# Side-chain swaps in a minibinder against a Virgisporangium anti-sigma factor

The target is an anti-sigma regulatory factor (Ser/Thr protein kinase) from Virgisporangium, possibly a single domain of it: MAVRPVDEAILLRFEFDRDAITAVRHDIAGLATAAGLAGLRLEGFVLAVNEIMTNAVRHGGGRGLLLLMRTAAGLRCVISDKGSGEPARFDGRALPPTDATGGRGLWLARHLCDSFDVETGGDGTRVQLTMAI

The starting binder has 94 residues: MRRRRRREEIRRLARQLYDLVKSSGVDDDDIRRLALVLRVQADKIGGNDEDYDELEEIVEDLIKEVRKNLKPDDEAAKEALKILERLEKLASER

Predicted complex (target, then binder):
């Protein structure tokens, strides 16, 4: 049987809505700082997380689940929603027009984080972000 | 040597722009976000055409956003445009 790596620690698990985004962002910033992320990389990570949470609220049904983990390589953040809103039209690879709904946040996250993965379907969106530390 | 100076100048101007946007209290979320991405991408530029094309797209979008909100006496916006126009020339050098 495969053993899950024991080097991942959950730093935050939170189901968020629009009202919680600001508080969760501050918690993410504090936890990322404590893990050793600093400067421009910290700014970029926090912005990326904020954009993905905002997308979940706007286009993913108003609620999302955030999981922040400390890993051997650094930080991993997973943000998911159940997708009762509009499906995502972008995977973050091209800069969408300024009036494109939801796509700019994914584009920002892809450029600001060390790795970025998005999976979208009729039952929701799941985004994974990582930062090496 | 000339390519190294070009990249160094791009990074310097992107940093200068980002610092200006942060210090000016700009309330436009798109300007702040694009300036951060520009700052990050400028550090990553490796000299291939694709890197410069992407940088040019970001700069063009920033110029558009700054002009959309430009007021006659907004000196920070005027300075941001000067920096962005220089970046556009450097990204598009032919």
């Amino acid at each position: 049987m495969a053993v899950r790596p024991v080097d991942e620690a959950i730093l935050l698990r939170f189901e968020f809505d629009r009202d919680a985004i600001t508080a969760v962002r501050h918690d993410i910033a504090g936890l990322a700082t404590a893990a050793g992320l600093a400067g421009l990389r910290l700014e970029g990570f926090v912005l990326a997380v904020n954009e993905i949470m905002t997308n979940a609220v706007r286009h993913g049904g108003g609620r999302g689940l955030l999981l922040l983990m400390r890993t051997a390589a650094g930080l991993r953040c997973v943000i998911s929603d159940k997708g009762s809103g509009e499906p995502a039209r972008f995977d973050g690879r091209a800069l969408p027009p300024t009036d494109a709904t939801g796509g700019r946040g994914l584009w920002l996250a892809r450029h600001l984080c060390d790795s970025f993965d998005v999976e979208t379907g009729g039952d929701g969106t799941r985004v994974q972000l990582t930062m090496a530390i | 040597m000339r390519r190294r100076r070009r990249r160094e100048e791009i990074r310097r101007l992107a940093r200068q722009l980002y610092d200006l946007v942060k210090s000016s209290g700009v309330d436009d979320d798109d300007i702040r976000r694009l300036a951060l991405v520009l700052r990050v991408q400028a550090d990553k530029i490796g000299g291939n055409d694709e890197d410069y094309d992407e940088l040019e797209e970001i700069v063009e979008d920033l110029i558009k956003e700054v002009r959309k909100n430009l007021k006659p006496d907004d000196e920070a916006a005027k300075e941001a445009l000067k920096i962005l126009e220089r970046l556009e020339k450097l990204a598009s050098e032919r």

The target site includes two helical stretches, one carrying L40, E43, G44 and L47, the other R104, W107, L108, H111 and L112, plus a loop from L95 to D99. The binder lays helix 2 across the leucines, with helix 1 beside target E43 and helix 3 near target R104, W107 and H111. All structures and binding effects here are computed, so experiments might disagree.

Every swap is in the binder, and each design is compared with the baseline, the best design up to that point.

## R33->N/V40->F

This pair gives a predicted gain and becomes the baseline. Binder N33 gives up the arginine's salt bridge to target E51 but stays against L47 and L108. Binder F40 meets target L40 and L112, as the valine did. Its larger ring may cover those leucines better, though either swap could be responsible.

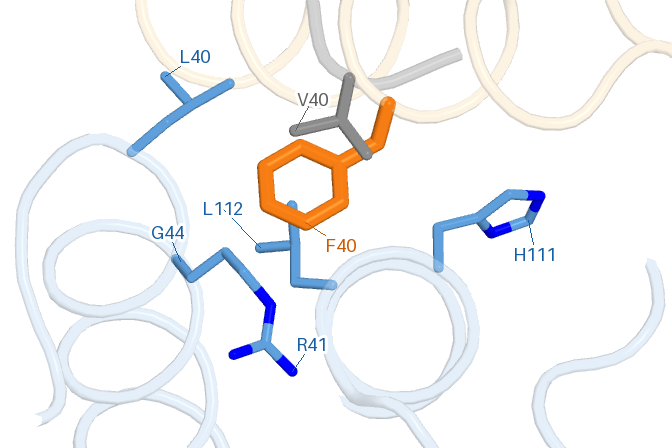
V40->F beside target L40 and L112, with the old side chain gray, the new one orange and target residues blue. Throughout, dashed lines are the polar contacts of just the one model drawn; only those that persist from model to model count as bonds in the text.

## L36->I/V37->R

The result is a large predicted loss, with no reliable model of the complex. In the baseline, binder L36 rests on target L40 and L112, and V37 on W107, H111 and L112. Arginine probably suits that greasy patch poorly, and isoleucine changes the shape next door.

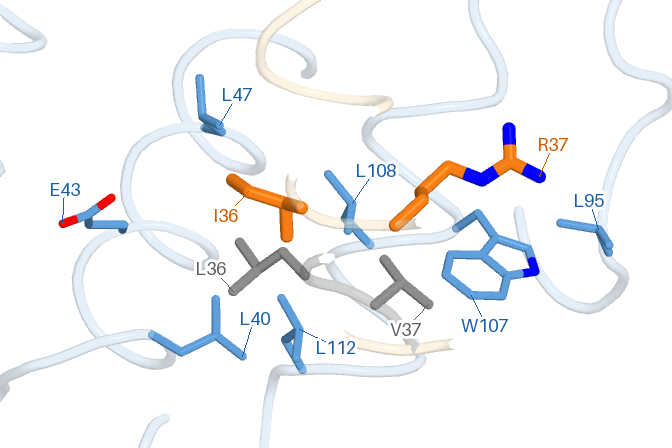
L36->I/V37->R near target L40, W107 and L112.

## L34->K/L36->V

These swaps are predicted to destabilize the complex severely. Binder K34 still touches target W107, but the shorter V36 trades target L40 for L47. Binder Y18 picks up contact with target E43, while K44 loses its hydrogen bond to the target's H111 backbone, suggesting that the helix sits differently.

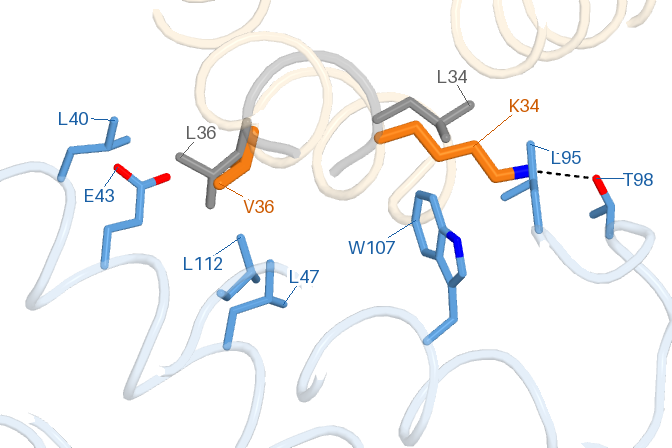
L34->K/L36->V with target L40, L47, W107 and L112.

## L36->D/Q41->K/K44->Q

Predicted binding drops sharply, and the binder cannot be placed with confidence. Binder Q41 only grazed target H111, whereas K44 bonded to its backbone. Aspartate at 36 is a likely culprit, since burying a charge between target L40 and L112 would be costly.

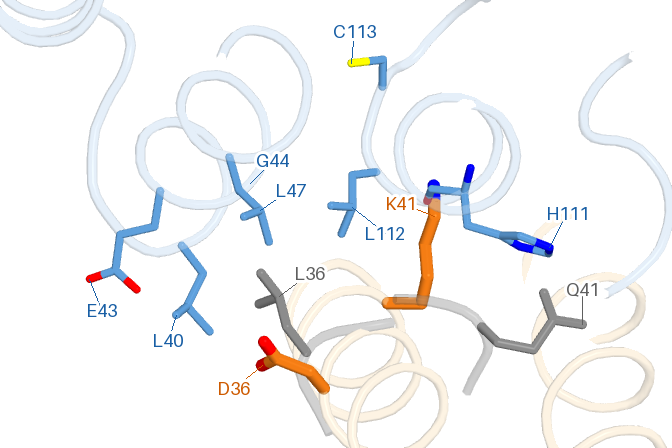
L36->D/Q41->K near target L40, H111 and L112.

## L36->F/F40->I/K44->E

Together these are predicted to diminish binding greatly. Binder F36 spreads onto target E43, G44 and L47, but I40 loses target L112. Binder E44 lacks the lysine's backbone hydrogen bond, and E54 stops leaning on target H111. The ring's broader reach apparently fails to compensate, or may itself crowd the site.

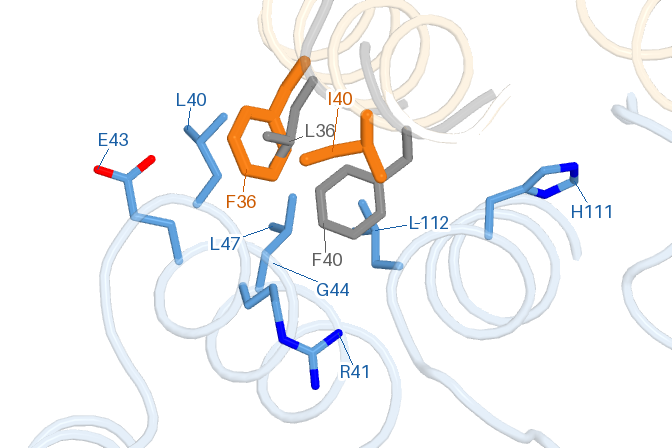
L36->F/F40->I among target L40, G44, L47 and L112.

## V37->A/E54->K/N69->H

A heavy loss is predicted. Binder A37 keeps only W107 of the valine's three target partners, and K54 loses the glutamate's hydrogen bond to target H111. Binder L34 also leaves target W107, while position 69 stays off the interface. Weaker support around H111 is a plausible cause.

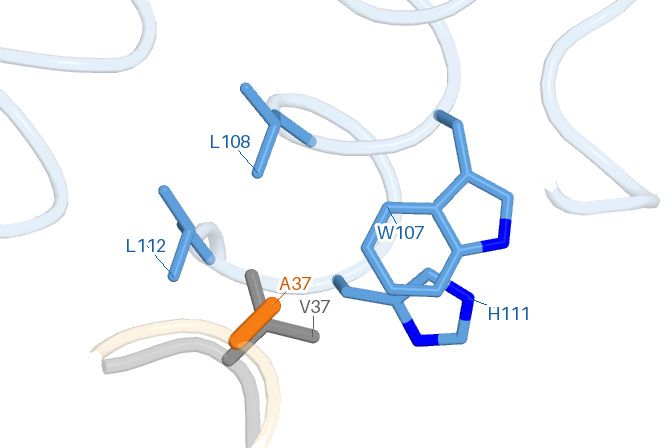
V37->A facing target W107, H111 and L112.

## V37->F/E57->Q

This combination is predicted to destabilize the complex badly, leaving no trustworthy binding arrangement. Binder E57 only brushed target L95, so suspicion falls on F37. The space between target W107, H111 and L112 may be too tight for a ring.

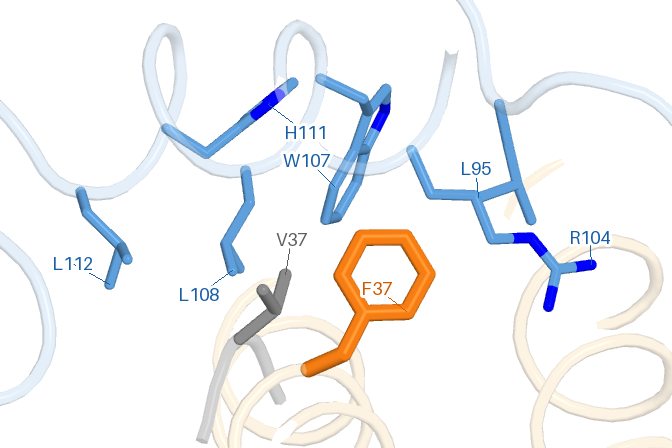
V37->F near target W107, H111 and L112.

## L34->T/E65->L

The pair is predicted to boost binding and is carried forward. Binder T34 exchanges the leucine's contact with target W107 for a hydrogen bond to R104, and V37 now also reaches target L108. Binder L65 lightly touches target T98 and R104, where glutamate rested on T98. The new bond or better seating of helix 2 could each contribute.

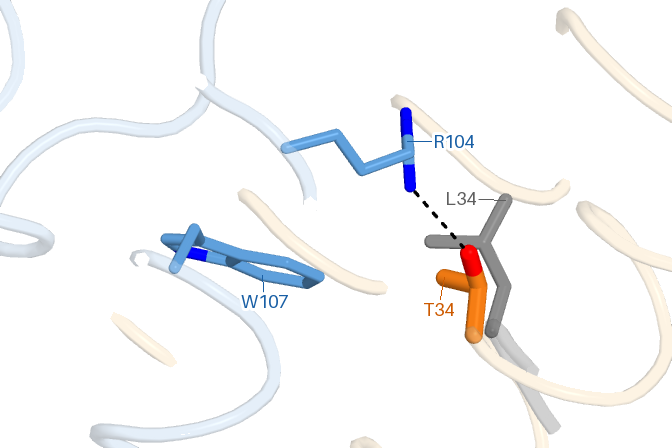
L34->T beside target R104 and W107.

## D30->P/F40->W

Here there is a predicted loss. Binder P30, like the aspartate, hardly meets target R104. Binder W40 keeps target L40, adds R41 and bonds to the H111 backbone, but lets go of L112. The bulkier ring may fit less well, and proline could also disturb helix 2.

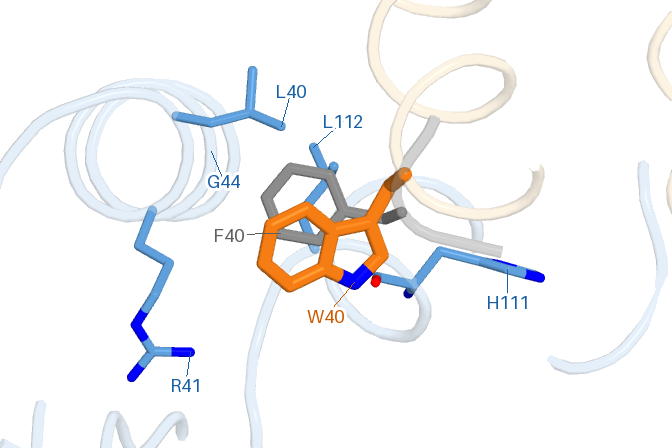
F40->W with target L40, R41, H111 and L112.

## F40->Y/L65->V

These swaps are predicted to diminish binding. Binder Y40 keeps both target leucines and adds a hydrogen bond to the backbone of target L40. Binder V65 rests on target T98, while Y18 loses contact with target L40. The contacts offer no clear explanation, although burying a hydroxyl can cost more than its bond returns.

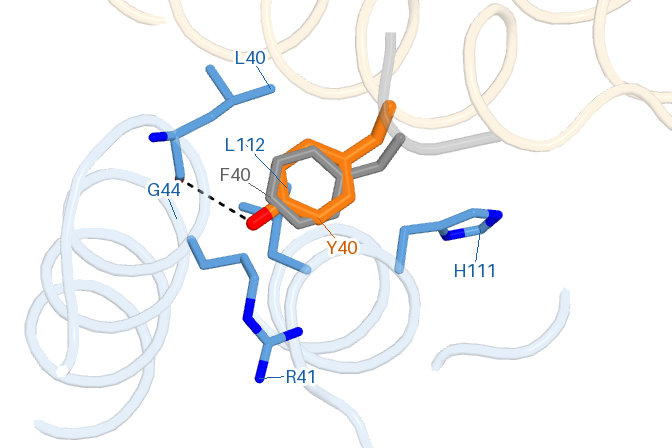
F40->Y beside target L40 and L112.

## Y18->I/K22->F

The predicted loss is large. Binder Y18 touched target L40 and hydrogen-bonded to E43, while K22 formed a salt bridge with that same glutamate. Neither replacement keeps a lasting contact with the target. Nonpolar side chains cannot satisfy a carboxylate, so helix 1 probably loses its anchor.

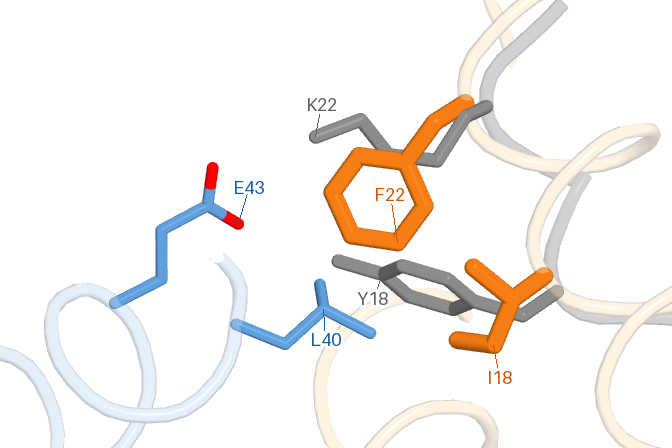
Y18->I/K22->F near target L40 and E43.

## L36->F/R39->K

This design is predicted to destabilize the complex. Binder F36 extends to target G44 and L47, while K39 only skims target L40, which the arginine lay against. Binder Y18 also loses that leucine, and K22 its salt bridge to target E43. The ring may be nudging helix 1 away.

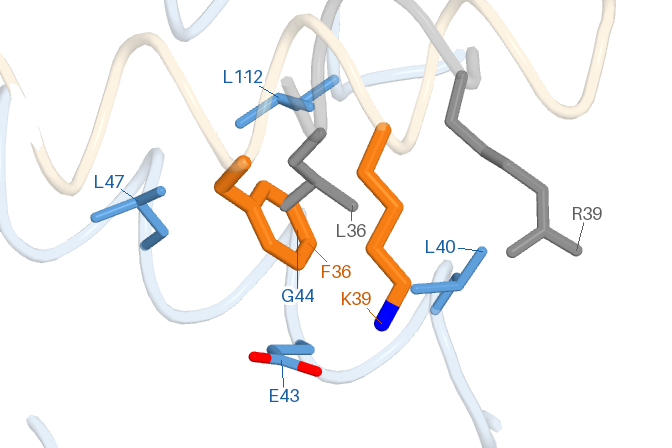
L36->F/R39->K with target L40, E43, G44 and L47.

## L36->N/E57->D

Modelled binding falls steeply, and no dependable complex emerges. Binder L36 sat against target L40, E43 and L112, and E57 against L95. Asparagine is close to leucine in size, but its polar amide is probably a poor match for the target's leucines.

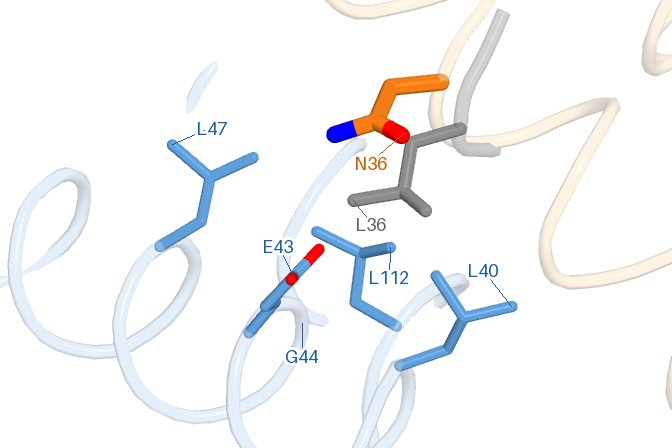
L36->N near target L40, E43 and L112.

## V37->I/L65->Q

Expect a large predicted loss from this pair. Binder I37 keeps all of the valine's target partners: W107, L108, H111 and L112. Binder Q65 loses its faint touch on target T98, and E57 leaves target L95. Such modest changes do not readily explain the drop, though the extra carbon at 37 might lift helix 3 from the loop.

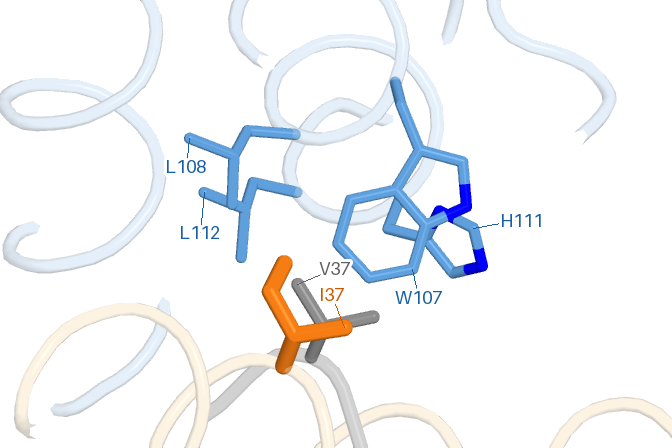
V37->I against target W107, L108, H111 and L112.

## L36->N/E54->Q

These are predicted to diminish binding severely. Binder N36 loses both target leucines and only grazes E43, while position 54 stays in marginal contact with target H111. Binder Y18 and K22 lose their bonds to target E43, and F40 leaves target L40. This suggests that L36 helps seat its neighbors.

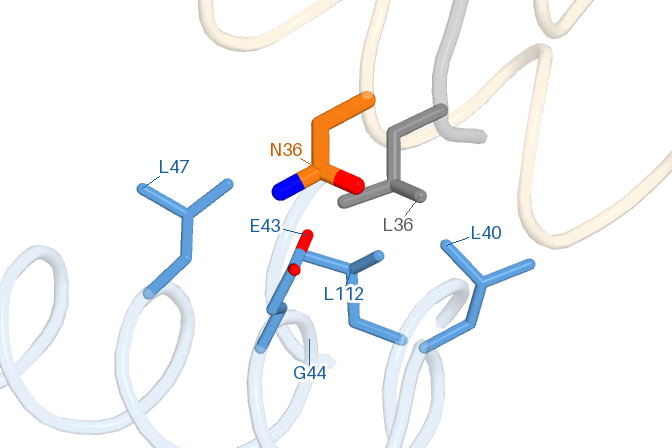
L36->N with target L40, E43 and L112.

## F40->W/D61->E

The complex is predicted to be much less stable. Binder W40 keeps target L40 and L112 and adds R41. Binder E61 retains the aspartate's contact with target L95 and salt bridge to R104, adding a hydrogen bond to T98. These contacts do not account for the loss, but both longer side chains could be strained.

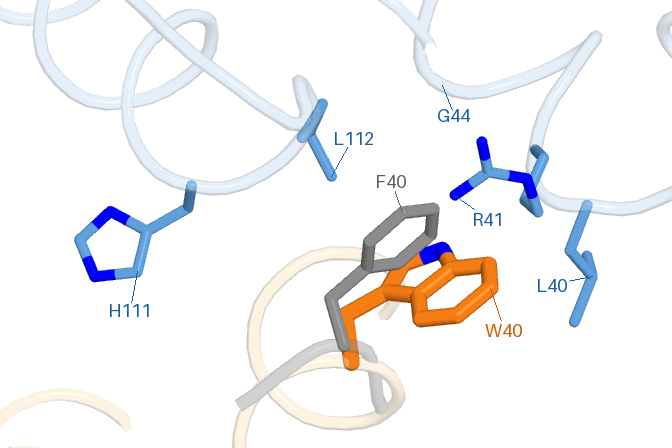
F40->W beside target L40, R41 and L112.

## F40->Q/E57->F

This brings a major predicted loss. Binder Q40 holds target L112 but loses target L40, while F57 touches target L95 just as glutamate did. A flexible amide probably cannot replace the ring's broad nonpolar face.

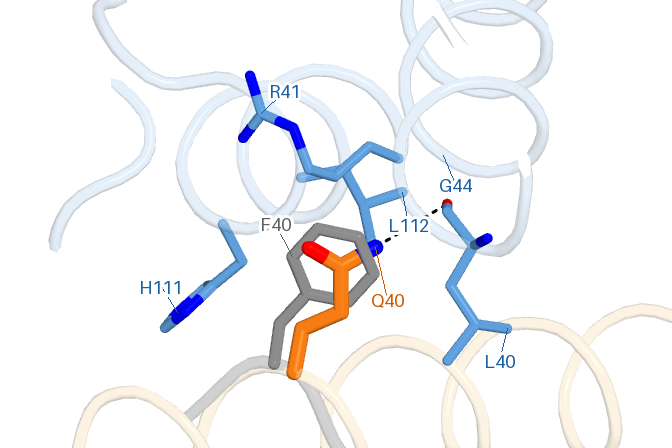
F40->Q near target L40 and L112.

## D61->Y/K68->E/A76->V

The trio is predicted to stabilize the complex and becomes the baseline. Binder Y61 gives up the salt bridge to target R104, but lies against L95, T98 and R104 and hydrogen-bonds to both R104 and the P96 backbone. Binder E68 bonds to target T98, which lysine only brushed. Binder V76 stays off the interface, and T34 loses its bond to target R104. A better grip on the loop is the likely benefit, though no swap is isolated.

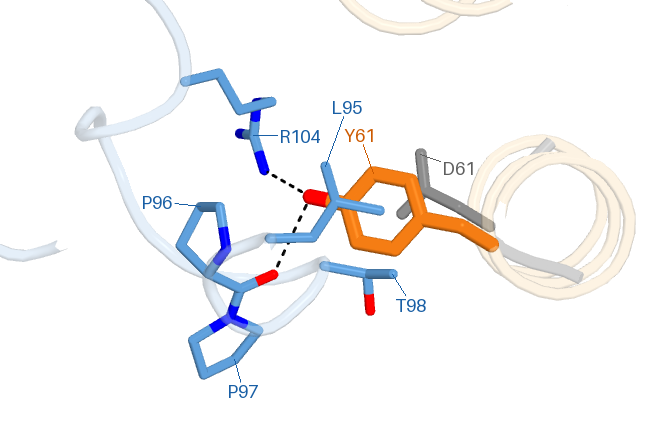
D61->Y among target L95, P96, T98 and R104.

## Y18->L/E57->F/Y61->L

A steep predicted loss follows. Binder L18 touches target L40 but cannot hydrogen-bond to E43. Binder F57 settles against target L95, the only partner L61 retains, and both of Y61's hydrogen bonds vanish. Binder D30, V37 and L65 also lose contact with target R104, L108 and T98, respectively. Nonpolar contact alone seems insufficient at these edges.

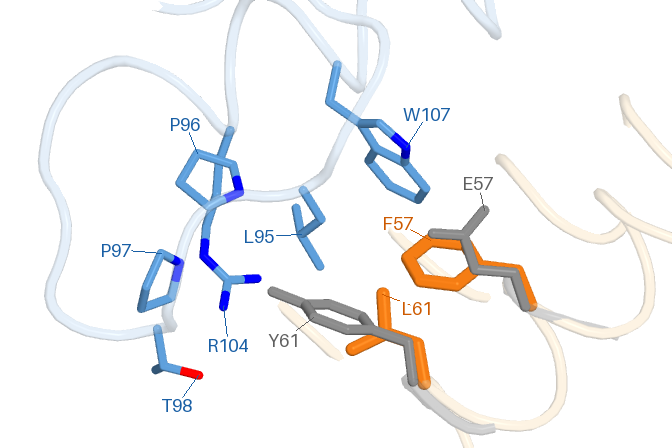
E57->F/Y61->L near target L95, P96, T98 and R104.

## The final design and what the target wants

The best design carries R33->N/L34->T/V40->F/D61->Y/E65->L/K68->E/A76->V, with a confidently modelled interface and a large predicted gain over the start.

Its sequence is: MRRRRRREEIRRLARQLYDLVKSSGVDDDDIRNTALVLRFQADKIGGNDEDYDELEEIVEYLIKLVRENLKPDDEVAKEALKILERLEKLASER

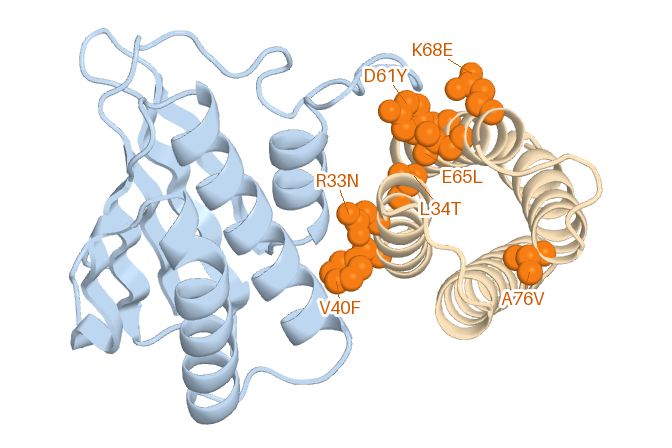
The whole final complex, with the target pale blue, the binder pale orange and side chains that differ from the start as orange spheres.

Because the swaps come in groups, these preferences are inferences. The predictions favor a closely fitted nonpolar center on binder helix 2: leucine at 36 and phenylalanine at 40 against target L40 and L112, and valine at 37 against target W107, L108, H111 and L112. Every design that replaces one of these three loses predicted binding, even with a similar side chain.

Around that center, the predictions favor polar partners. Binder Y18 and K22 hold target E43, K44 and E54 hold target H111, and D30 pairs with target R104. At the target's loop, tyrosine at binder 61 supplies both a ring and hydrogen bonds, supported by E68 at target T98.

The models argue against charges or amides in the center, against resizing its side chains, and against purely nonpolar replacements at binder 18, 22 and 61. Extra contacts alone are a poor guide, since bulkier rings at 36 and 40 reach additional target residues in designs that still lose predicted binding.